# Fitting a nanobody to a RelE/StbE toxin

A surface that mixes hydrocarbon with charge poses a chemical problem: a binder must cover the nonpolar patches without stranding polar groups away from water. Our target, a bacterial mRNA interferase toxin of the RelE/StbE family from a type II toxin-antitoxin system, offers such a surface. Its helices and strands carry leucines and aromatic rings among lysines and glutamates.

Target sequence: MFQLYTTPTFERKLKTFLKRHPELKEEVKKKLNFLITNPFSSQLRVHKLSGKLRNEWALWLTYEYRILFLIESNKIFLTNIGSHDEIY

Starting nanobody: EVQLVESGGGLVQPGGSLTLSCAASGFTFSRYTMAWYRQAPGKKRELVAFIMSVGLTLYMDSVKGRFTISRDNAKNSVYLQMNSLRAEDTAVYYCAARPPGSPDTSWGQGTLVTVSS

Every structure and binding outcome here comes from prediction, not measurement. Residues are numbered sequentially along each chain, without an antibody numbering scheme. All mutations are in the binder, and each mutant is built from and compared with the best design so far.

## CDR3 and CDR2 across the site

The mutant P100→T is predicted to be affinity-preserving. In CDR3, proline rests against target P8, and threonine keeps that contact while also reaching target E11. The added contact brings no clear benefit, so proline stays.

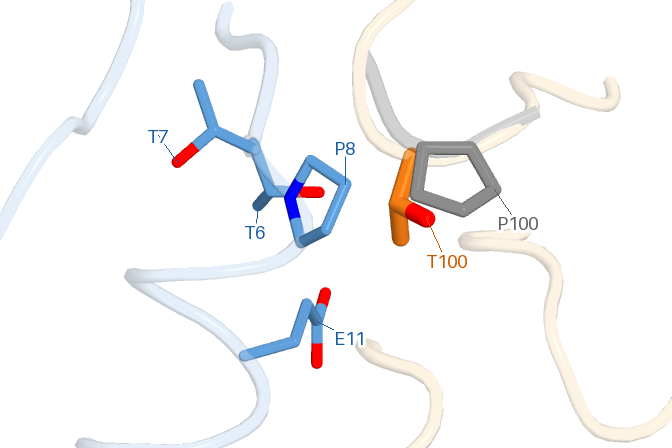
P100→T beside target T6, T7, P8 and E11, with the old side chain gray, the new one orange and target residues blue. Each close-up shows one of several predicted models, with close polar atoms joined by dashes; the discussion ignores those that don't recur across predictions.

Modeling suggests that with L56→T and G101→E together, the binder loses much of its affinity. In CDR2, L56 lies against target K25 and K29, while G101 in CDR3 forms a backbone-to-backbone hydrogen bond with target T6. The mutant cannot be placed reliably. Lost nonpolar surface or a crowded backbone could be responsible, but the pair does not separate them.

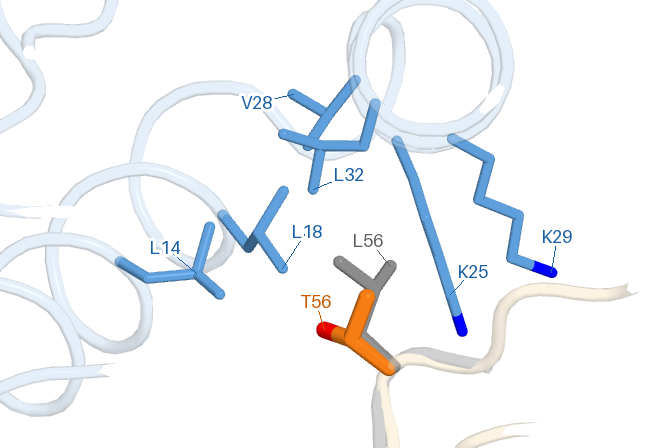
L56→T overlaid on the earlier design's pose, near target L14, L18, K25, V28, K29 and L32.

## CDR2 against the helices

S53→D is predicted to be strongly unfavorable for binding. Serine hydrogen-bonds to target E11. No dependable pose emerges for aspartate, but repulsion between neighboring carboxylates is a likely cause.

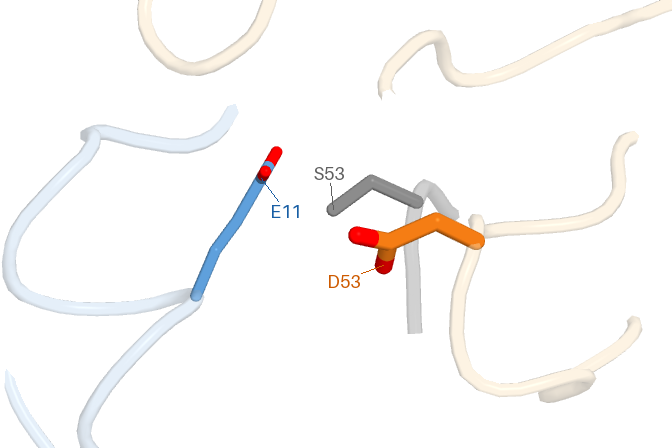
S53→D next to target E11.

When S53→G is introduced instead, computed binding is essentially unchanged. Glycine only grazes target E11. Binder L56 gains contact with target L14, and binder M60 loses target M1. Serine is kept, although its hydrogen bond looks dispensable, which suggests that aspartate's problem is its charge.

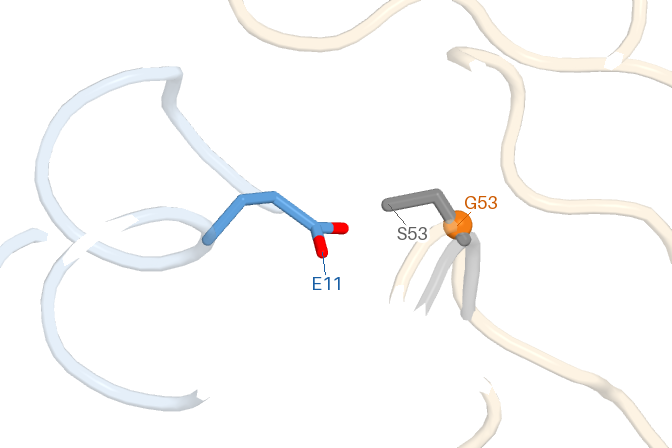
S53→G next to target E11.

The mutant V54→W is modeled as affinity-preserving. Tryptophan keeps valine's contacts with target L14 and K15 and adds a hydrogen bond to the backbone of target E11. Elsewhere, CDR1 gains contacts, while binder M52, R98 and P100 give some up. These shifts may cancel, and valine stays.

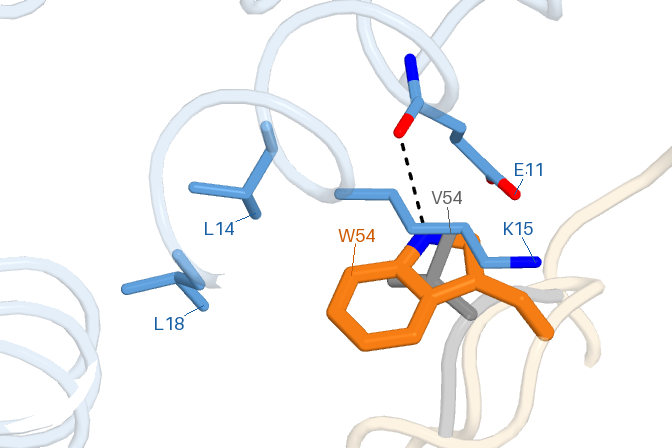
V54→W among target E11, L14, K15 and L18.

Modeling suggests that upon M52→K and T57→Q, affinity falls sharply. Binder M52 sits against target T6 and F10, whereas T57 only brushes target K29. The mutant's placement is uncertain. Burying a lysine charge beside phenylalanine could be costly, but glutamine may contribute too.

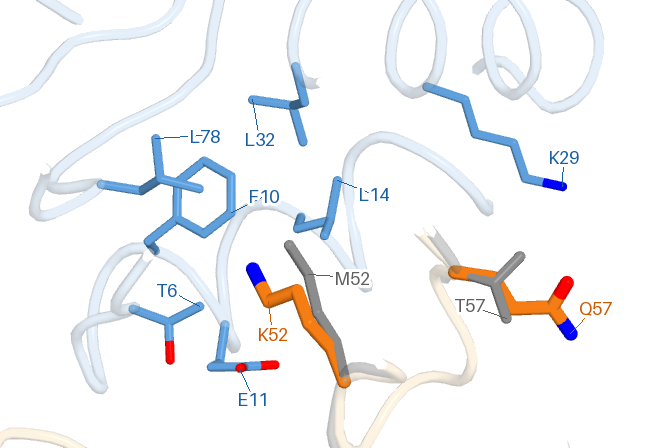
M52→K and T57→Q overlaid on the earlier design's pose, near target T6, F10, E11, L14 and K29.

T57→V alone is predicted to be highly unfavorable for binding. It replaces a hydroxyl with a methyl group and leaves no trustworthy pose. Threonine's marginal contact with target K29 does not explain so large a loss. Perhaps the hydroxyl supports the shape of CDR2.

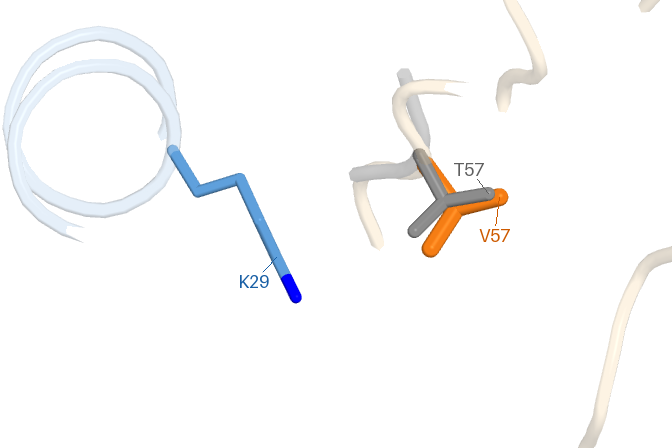
T57→V beside target K29.

## CDR3 along the strands

When P103→M is introduced into the best design so far, predicted binding hardly moves. Proline contacts target F77 and hydrogen-bonds through its backbone to target Y5. Methionine lies against target Y5, K75 and F77, but that bond disappears, as does the one from binder R98 to the backbone of target L4. Wider packing may offset the lost bonds, and the mutation is not retained.

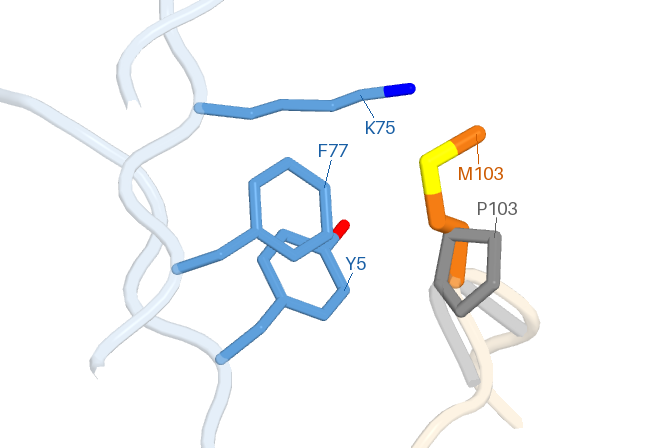
P103→M near target Y5, K75 and F77.

The double mutant R98→D with P103→Q is computed to be strongly affinity-lowering. Besides its bond to target L4, arginine leans on target Y5, which binder P103 also engages. The new contacts cannot be assigned. Short, acidic aspartate cannot donate arginine's side-chain hydrogen bond, but the previous mutant loses that bond harmlessly, so more is probably involved.

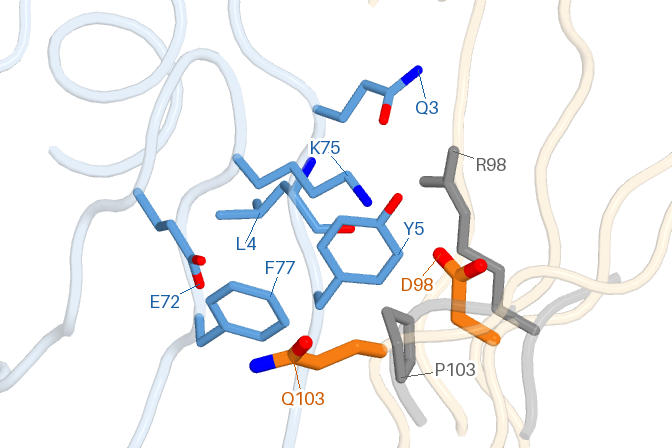
R98→D and P103→Q near target Q3, L4, Y5, K75 and F77.

Modeling suggests that upon G101→D, the binder loses affinity. Glycine pairs its backbone with that of target T6, and the mutant has no well-defined pose. Both acidic replacements tried here accompany losses, so this spot may resist either a side chain or a negative charge.

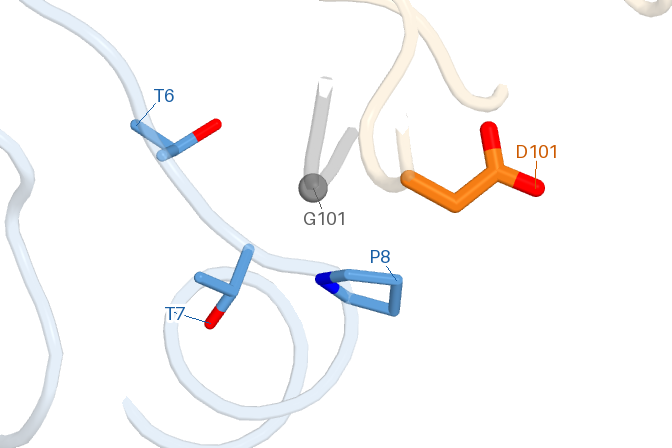
G101→D beside target T6, T7 and P8.

## The helical face and its rim

Combining L58→R with P103→N is predicted to be very unfavorable for binding. Binder L58 nestles against target K29 and L32, and P103 meets target Y5 and F77. With no reliable structure, we can only infer that arginine suits a lysine and leucine neighborhood poorly. The share due to asparagine is unknown.

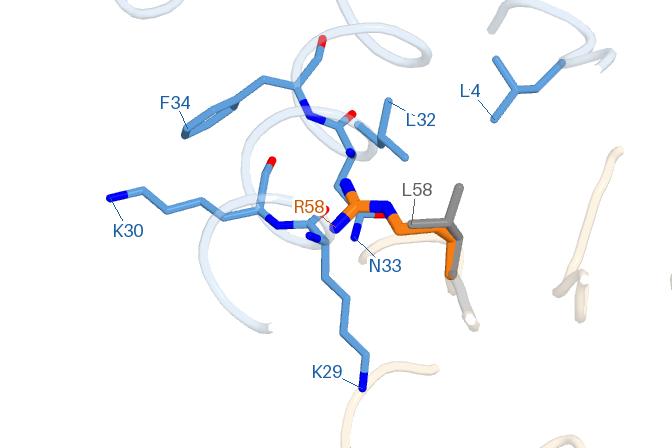
L58→R overlaid on the earlier design's pose, near target L4, K29, L32 and N33.

When V54→Y is introduced, modeled binding is greatly weakened. Valine touches target L14 and K15, but the tyrosine mutant finds no convincing placement. Bulk alone is an unlikely cause, since the larger tryptophan is tolerated, and the contacts leave the difference unexplained.

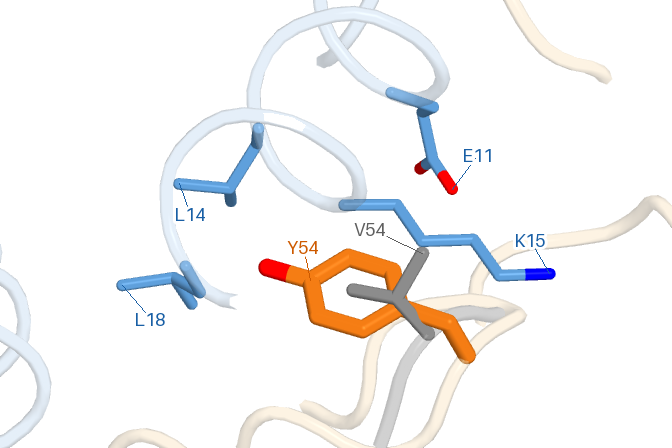
V54→Y among target E11, L14, K15 and L18.

The mutant Y59→M is predicted to be affinity-enhancing, and it becomes the best design so far. Both residues merely skim target N33 from CDR2, so contacts do not account for the gain. A flexible side chain might let the loop settle more comfortably.

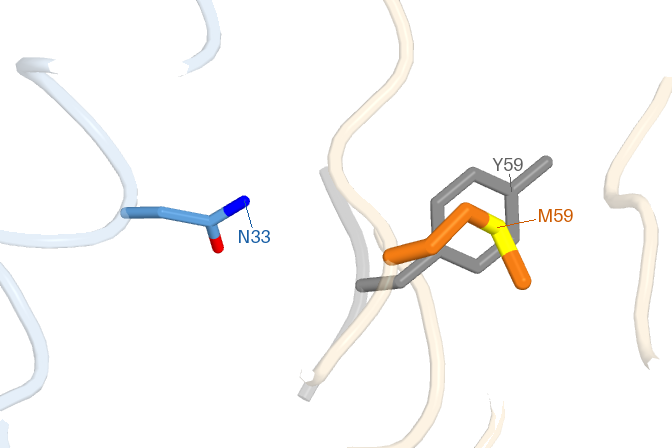
Y59→M beside target N33.

Modeling suggests that adding L58→Y to this design costs much of its affinity. Leucine's fit against target K29 and L32 gives way to an unresolved pose. Like arginine, tyrosine is larger and more polar than leucine, which suggests a need for a compact nonpolar side chain here.

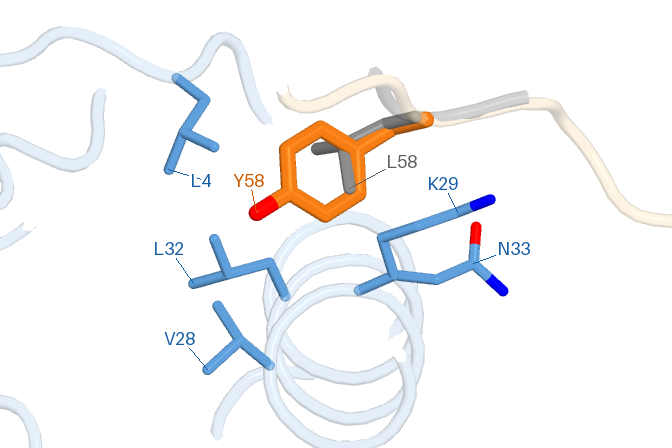
L58→Y near target L4, V28, K29, L32 and N33.

## Spanning strand and helix

T33→S is predicted to be favorable for binding and is carried forward with M59. In CDR1, threonine scarcely reaches target T6 and E11, whereas serine hydrogen-bonds to that glutamate. Removing the methyl group may free the hydroxyl to face the carboxylate. Binder V54 also trades target L14 for packing and a backbone hydrogen bond with target E11, while binder L56 picks up target L14.

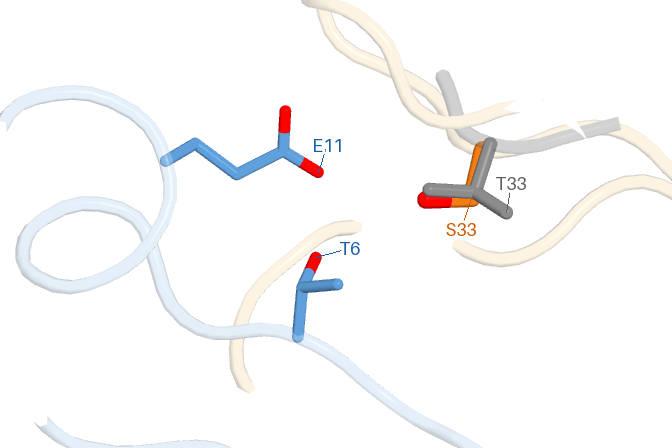
T33→S near target T6 and E11.

When L56→W and T105→N are introduced into the best design so far, computed binding improves, and both are kept. Leucine touches target L14, K25 and K29. Tryptophan gives up K25 but covers target L14, L18, V28, K29 and L32, a largely nonpolar patch that plausibly suits a broad ring.

In CDR3, threonine already hydrogen-bonds to target Y5, and asparagine adds packing and a backbone hydrogen bond there. Binder S33 gains a bond to target T6, binder Y37 bonds to the backbone of target L4, and binder E46 meets target M1. Meanwhile, binder M52 loses target T6 and binder V54 loses target E11. Neither mutation can take the credit alone.

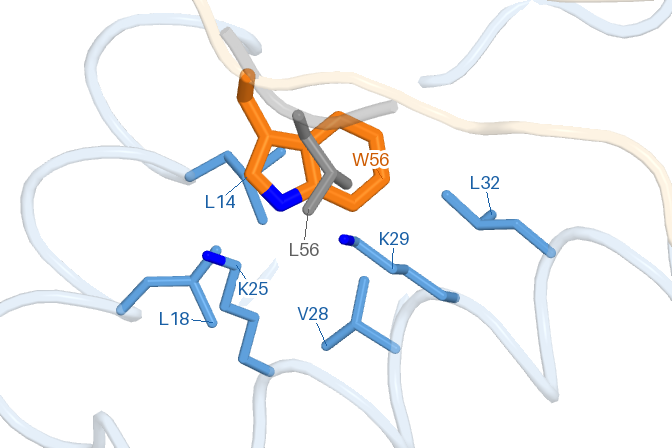
L56→W among target L14, L18, K25, V28, K29 and L32.

The mutant F50→V is modeled as affinity-lowering. In CDR2, phenylalanine covers target L4 and T6, whereas valine hardly reaches L4. Binder M52 also loses contact with target F10, so the ring may both fill space and brace its neighbor. Phenylalanine stays.

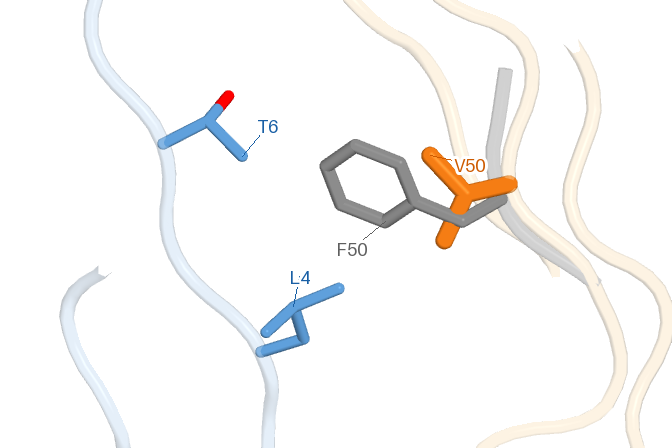
F50→V beside target L4 and T6.

## The whole interface

The best design overall carries T33→S, L56→W, Y59→M and T105→N. It is predicted to bind far better than the starting nanobody, and its interface is modeled with confidence.

Final sequence: EVQLVESGGGLVQPGGSLTLSCAASGFTFSRYSMAWYRQAPGKKRELVAFIMSVGWTLMMDSVKGRFTISRDNAKNSVYLQMNSLRAEDTAVYYCAARPPGSPDNSWGQGTLVTVSS

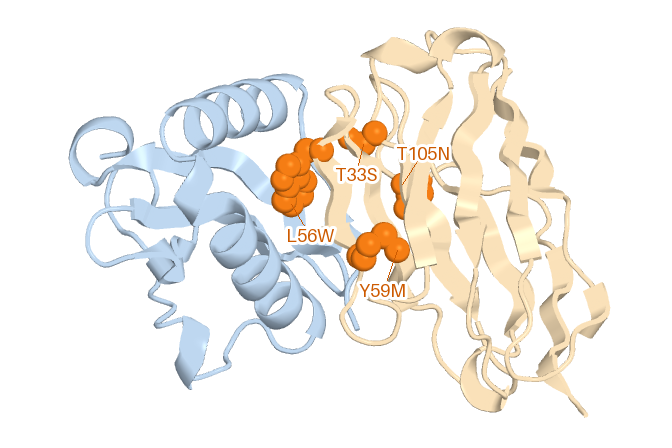
The final complex, with the target pale blue, the binder pale orange and side chains that differ from the start as orange spheres.

For this target, the predictions favor a nonpolar CDR2 surface. Binder F50 supplies a ring over target L4 and T6, binder M52 meets target F10 and L14, and binder L58 fits compactly against target K29 and L32. A broad W56 on the helical patch is favored in combination with a polar N105 at target Y5. Small hydroxyl side chains at binder positions 33 and 53 suit target E11. Threonine at binder position 57 and methionine at 59 are also preferred, for reasons the contacts leave unclear.

The predictions argue against acidic residues at binder positions 53 and 101, tyrosine at 54 or 58, and valine at 50 or 57. New charges at 52, 58 and 98 are suspect as well, although they appear only in double mutants.